# Designing a minibinder for a Phytophthora RxLR effector

The target is an RxLR effector protein from Phytophthora.

Target sequence: MQGRGKTKAIATKLEKQLFAEWEAKQYTPDHIFRAVGLKNFYGDATGPILSDPVLKFWVRYMNEFNTKHPDKRTTIFETLRKNYGDEALVGMLVATKKAPKTKTAAKSLESQLLRKWLRDGLQPKEVVLWMNKDKSGEILNTYTRLFQAKWPNSA

Starting binder sequence: MDEKKREEILKKLEELLKKLLEEYKDNEDVQELLEAILEYLRKNPPDDYDDAFDRILDHFANYLIENDGENEEDLEKLYDIIEEAYKKYKKKNQ

Modelled complex:
Amino acid sequence: MQGRGKTKAIATKLEKQLFAEWEAKQYTPDHIFRAVGLKNFYGDATGPILSDPVLKFWVRYMNEFNTKHPDKRTTIFETLRKNYGDEALVGMLVATKKAPKTKTAAKSLESQLLRKWLRDGLQPKEVVLWMNKDKSGEILNTYTRLFQAKWPNSA
Amino acid sequence: MDEKKREEILKKLEELLKKLLEEYKDNEDVQELLEAILEYLRKNPPDDYDDAFDRILDHFANYLIENDGENEEDLEKLYDIIEEAYKKYKKKNQ
């Protein structure tokens, strides 16, 4: 879907100039995430952050930064988790999985979270501490099945 | 790391991604996503299927957020296909 007209062309030029300034100062994606207010604007992570135009703008910067600095590559998942923590991230995922436009992005981020917990060896009883917003228990049930599949006889 | 195993994993993933590129040949946005994933995996051959799937998940989130969920239905189907393939590949390589 291309051809948004003159307004997009002007915004693209200004965006490139801003990215060049940030690159010259070597501002990391994590620094910019906070500088543009994404951390504090969605402090409880229950709002529509995944559809926020500021987040999309930040993602474009992160992509350019990652291309130029592959050894310092970061991801949306790692940035969200670092700035909000696991409990708030669970709440965001529950909310955004219900919205049609953010469902698959939320599924991807949820899978990354569950796989992170699995790599860290966290038991279901440990992750339940972050599940206040998972009222249906769907995320906890999914994680419990993953944990049991990997360690079927763990105590 | 076993270079032969890394090559086998990459070949299986290339086979899957090329099949999906053909299946979605009329969707330029899906083409862009799949080509980005394929290019990344070729430059950064994964150590195992878990590593590969993590990188694929990252590309999905990146694309969907950057593009306001355009093509959500096709991308959800694509996601489910890749997830099922990952489960099968991991099970065979217990």

All structures and binding outcomes here are computed predictions, not experimental measurements.

## Helix 3 and the loop beyond it

D58H + A61Q, applied to the starting binder, yields a tighter predicted binder. In helix 3, H58 gives up the aspartate's salt bridge to target R73, keeps packing on T75 and adds M62. Where alanine only rested on target L109, Q61 also hydrogen-bonds to S108 and Q112. Longer reach plausibly helps, though the edits can't be credited separately. This candidate becomes the incumbent.

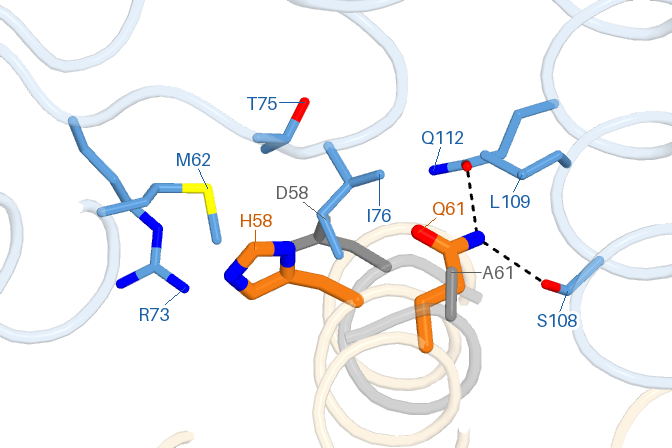
D58H + A61Q near target M62, R73, T75, S108 and Q112, with old side chains gray, new ones orange and target residues blue. The close-ups each come from a single predicted structure, whose polar contacts are dashed; only those that persist from model to model count as bonds in the text.

For F53V + D68W, the predicted outcome is a large loss of affinity. The binder's F53 had packed on target R115, while D68, in the loop, only grazed S51, K56 and K101. The candidate has no reliable placement, so I can only guess that losing the ring or crowding the loop is responsible.

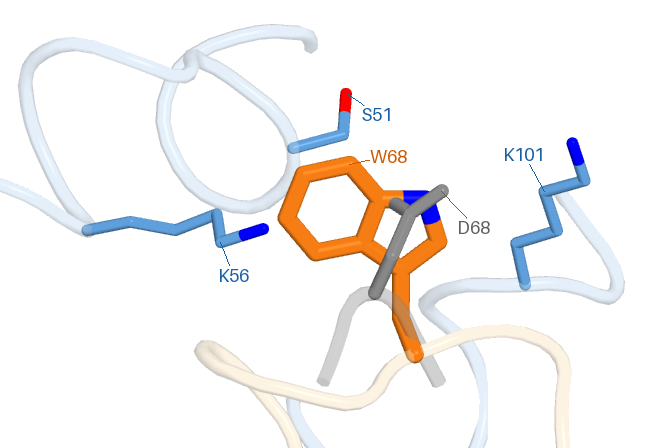
D68W with target S51, K56 and K101.

Looking at I65W + E66W, the computed verdict is strongly unfavorable. The binder's I65 had nestled among target L55, K56, V59 and I76, with E66 against V59. No convincing complex emerges; adjacent tryptophans may simply be too bulky here.

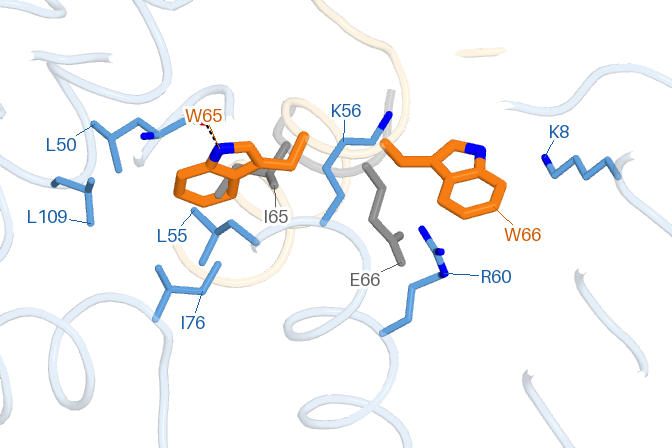
I65W + E66W near target L55, K56, R60 and I76.

Swapping in R55E + N62F is expected to strengthen binding. The binder's R55 had no lasting contact, whereas E55 forms a salt bridge with target R73, which lost its acidic partner with D58H. F62 trades a hydrogen bond to target N63 for packing on V59 and N63. Matching charge and covering a hydrophobic residue are both plausible contributions, and the pair joins the incumbent.

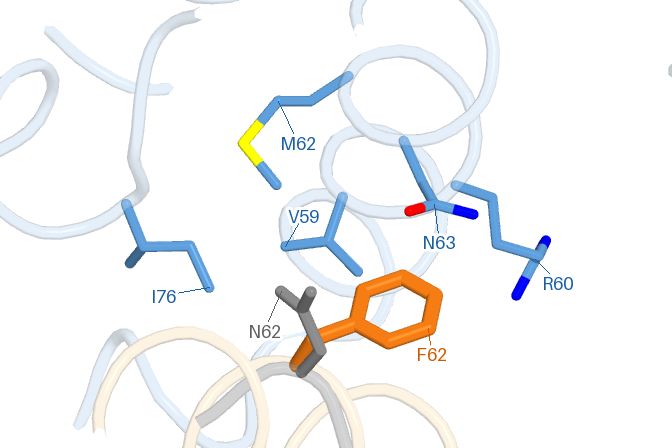
N62F with target V59, R60, M62 and N63.

## Helix 4 and its surroundings

Judged against the incumbent, Y79V + K90L diminishes predicted binding. In the binder's helix 4, Y79 lay across target T104, K107 and S108, but valine reaches only S108. L90 merely brushes target L118, where lysine had no stable partner, which seems poor compensation for the ring.

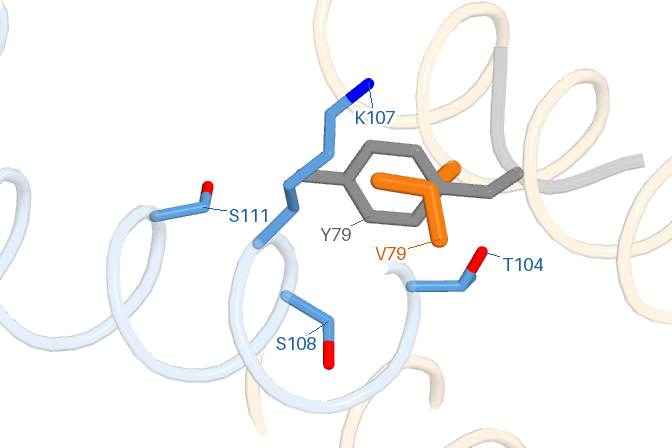
Y79V with target T104, K107, S108 and S111.

I9V + N71E yields a far looser binder in the model. Neither position, in helix 1 and the loop before helix 4, holds a steady target contact before or after. The binder's E72 and E76 lose some interactions with target T104, K103 and K107, but the edited residues' own contacts don't explain why.

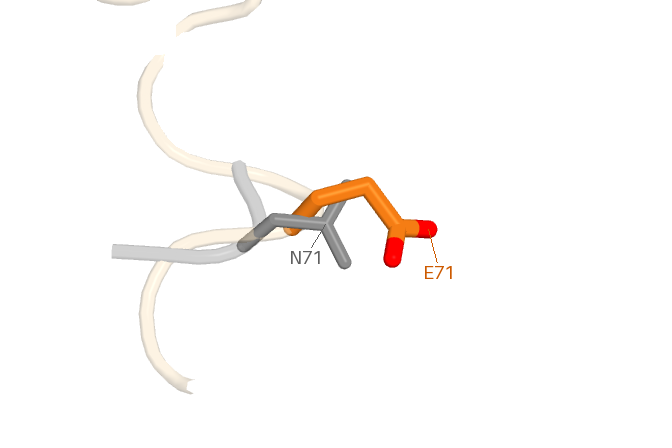
N71E, with no target residue near enough to draw.

With E66L + Y79V, the prediction is a large drop in affinity. L66 packs on target K56, V59 and R60, but the glutamate's backbone hydrogen bond to K56 is gone, and V79 hardly reaches T104 and S108. The binder's F53, L57 and I65 also lose packing, suggesting a disturbance along helix 3.

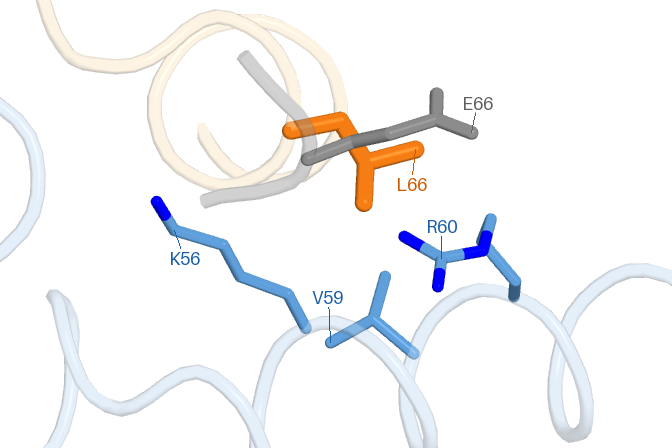
E66L with target K56, V59 and R60.

## The basic flanks of the site

For Y40M + E76D, the predicted verdict is very unfavorable. Y40, in the binder's helix 2, had packed on target R73 and hydrogen-bonded to it, while E76 paired with target K103 and K107. Methionine lacks the hydroxyl and aspartate has less reach, but without a trustworthy pose the cause stays open.

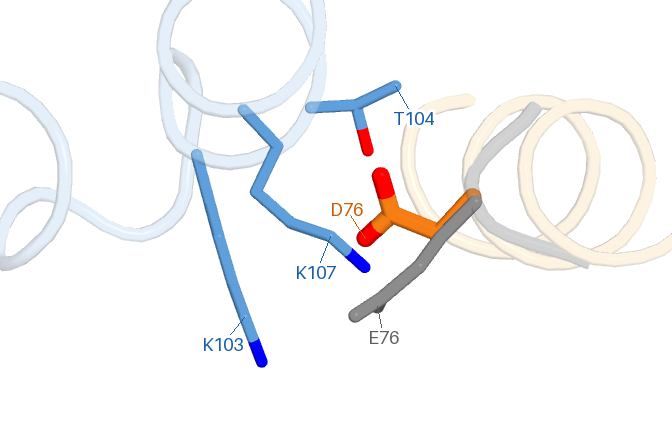
E76D with target K103, T104 and K107, the variant laid onto the earlier design's pose.

Swapping in D54E + L75I leaves a much weaker predicted binder. E54 keeps the aspartate's salt bridge to target R115 and adds R119 and a hydrogen bond to Q112, while binder position 75 skims target T104 either way. Those contacts don't explain the loss. The binder's E76 and Y79 shed some packing, so helix 4 may sit less well.

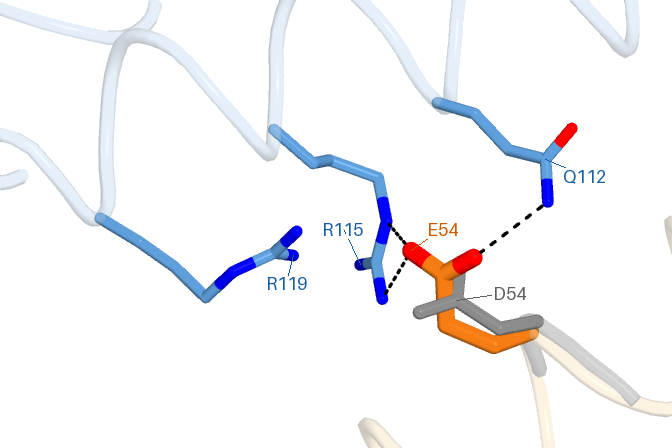
D54E with target Q112, R115 and R119.

## The face around target T104

Against the incumbent, L64K + Y79L sharply reduces modelled binding. The binder's L64 had covered target T104 and A105; lysine only grazes T104, and L79 retains none of the tyrosine's contacts. Both edits strip packing from one patch, and a positive charge probably sits poorly near the target's lysines.

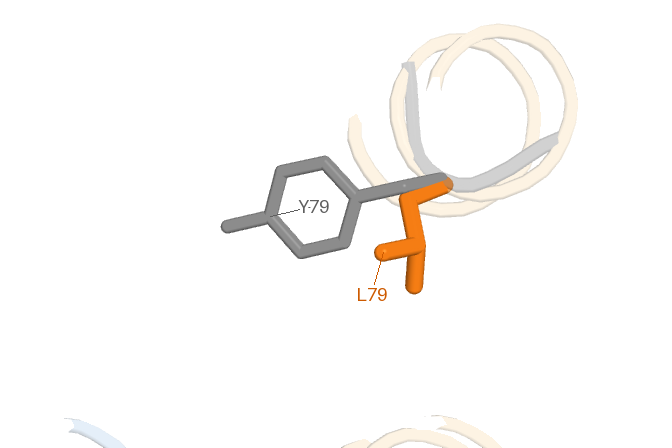
Y79L, the old binder laid onto the new pose, with no target residue near enough to draw.

E76D + Y79I yields a looser predicted binder. D76 keeps the salt bridge to target K107 but loses K103, and I79 packs only on S108. Like valine and leucine, isoleucine appears unable to span the surface that tyrosine covers.

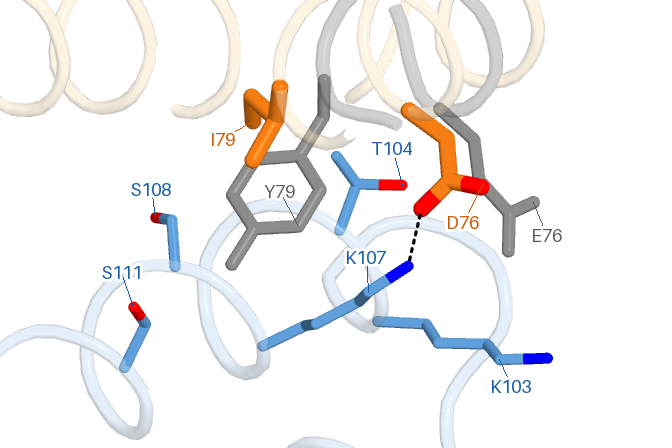
E76D + Y79I with target K103, T104, K107, S108 and S111.

For F62N + E76D, the predicted outcome is essentially unchanged affinity, and the incumbent stays. N62 recovers its hydrogen bond to target N63 in place of the ring's packing. D76 again keeps K107 and loses K103, now adding a hydrogen bond to T104. Unless the edits offset each other, both are tolerable, which hints that E55 mattered more than F62, and that E76D was not the main trouble in its other pairings.

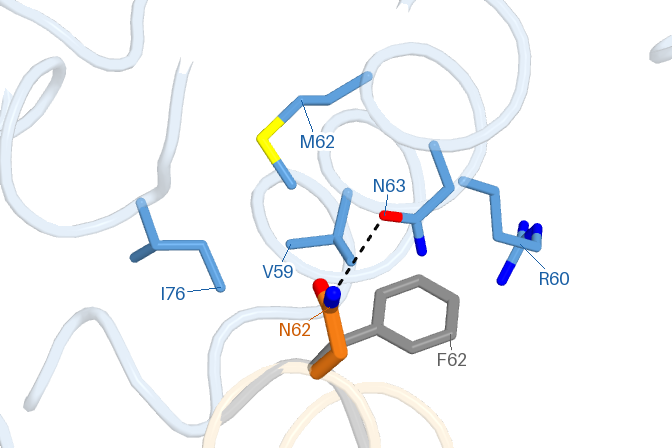
F62N with target V59, R60, M62 and N63.

## Around target R115 and R73

Looking at D54S + Y86F, the computed verdict is heavily unfavorable. S54 hydrogen-bonds to target Q112 but cannot make the salt bridge to R115, and F86, in helix 4, loses the tyrosine's packing on that arginine. Removing both partners of R115 together is a likely cause.

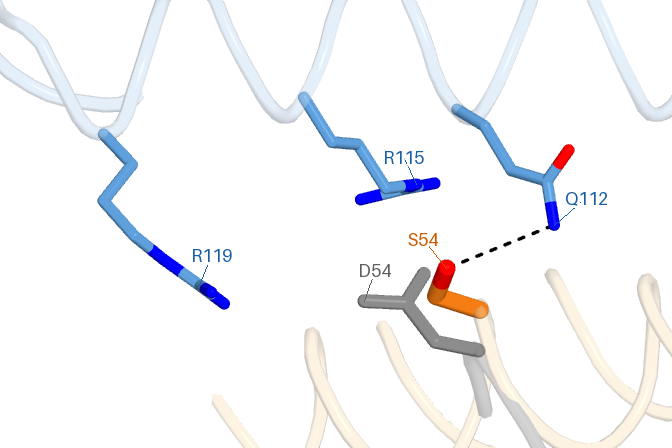
D54S with target Q112, R115 and R119.

Swapping in Y40Q + L64Q is expected to weaken binding greatly, and the model cannot settle on a complex. The edits remove the binder's ring from target R73 and its leucine from T104 and A105. Glutamine is probably a poor substitute for either packing surface.

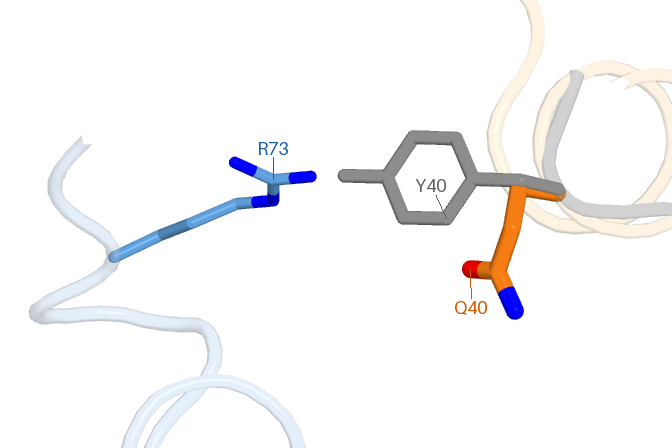
Y40Q with target R73, the variant laid onto the earlier design's pose.

Judged against the incumbent, H58N + E76Y gives far poorer predicted binding. The binder's H58 had packed on target M62, T75 and I76, and its E76 paired with K103 and K107. No dependable pose results, though a smaller side chain at 58 and an uncharged one at 76 could each cost those interactions.

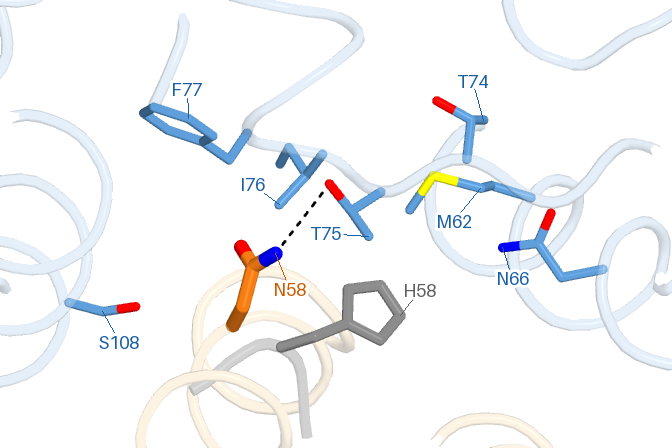
H58N near target M62, T75, I76 and F77.

## What the target wants

The best design carries R55E + D58H + A61Q + N62F. It is predicted to bind far better than the start, with a confidently modelled interface.

Final binder sequence: MDEKKREEILKKLEELLKKLLEEYKDNEDVQELLEAILEYLRKNPPDDYDDAFDEILHHFQFYLIENDGENEEDLEKLYDIIEEAYKKYKKKNQ

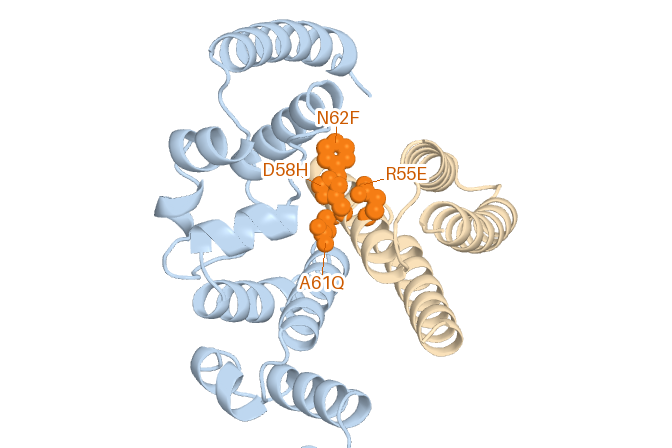
The whole final complex, target pale blue and binder pale orange, with side chains that differ from the start as orange spheres.

The predictions favor a binder whose helix 3 supplies fitted packing: L57 on target S108 and Q112, H58 on M62, T75 and I76, L64 on T104 and A105, and I65 among L55, V59 and I76. Binder position 61 suits a glutamine that hydrogen-bonds to target S108 and Q112, while 62 appears to accept phenylalanine or asparagine.

Around that center, the modelled interface matches target charges with binder acids: D54 for R115, E55 for R73, D68 for K56, and E76 and D80 for K107, with E76 also reaching K103. The binder's E72 hydrogen-bonds to target T104. Aromatics complete the surface, with binder Y40 on target R73, F53 and Y86 on R115, and Y79 across T104, K107 and S108.

The predictions argue against aliphatic replacements for binder Y79, losing its other interface aromatics, polar residues at 64, paired tryptophans at 65 and 66, and removing the acids at 54 or 76. Even conservative edits, or ones away from the target, can prove costly. Every candidate combines two edits, so these preferences remain inferences for any single position.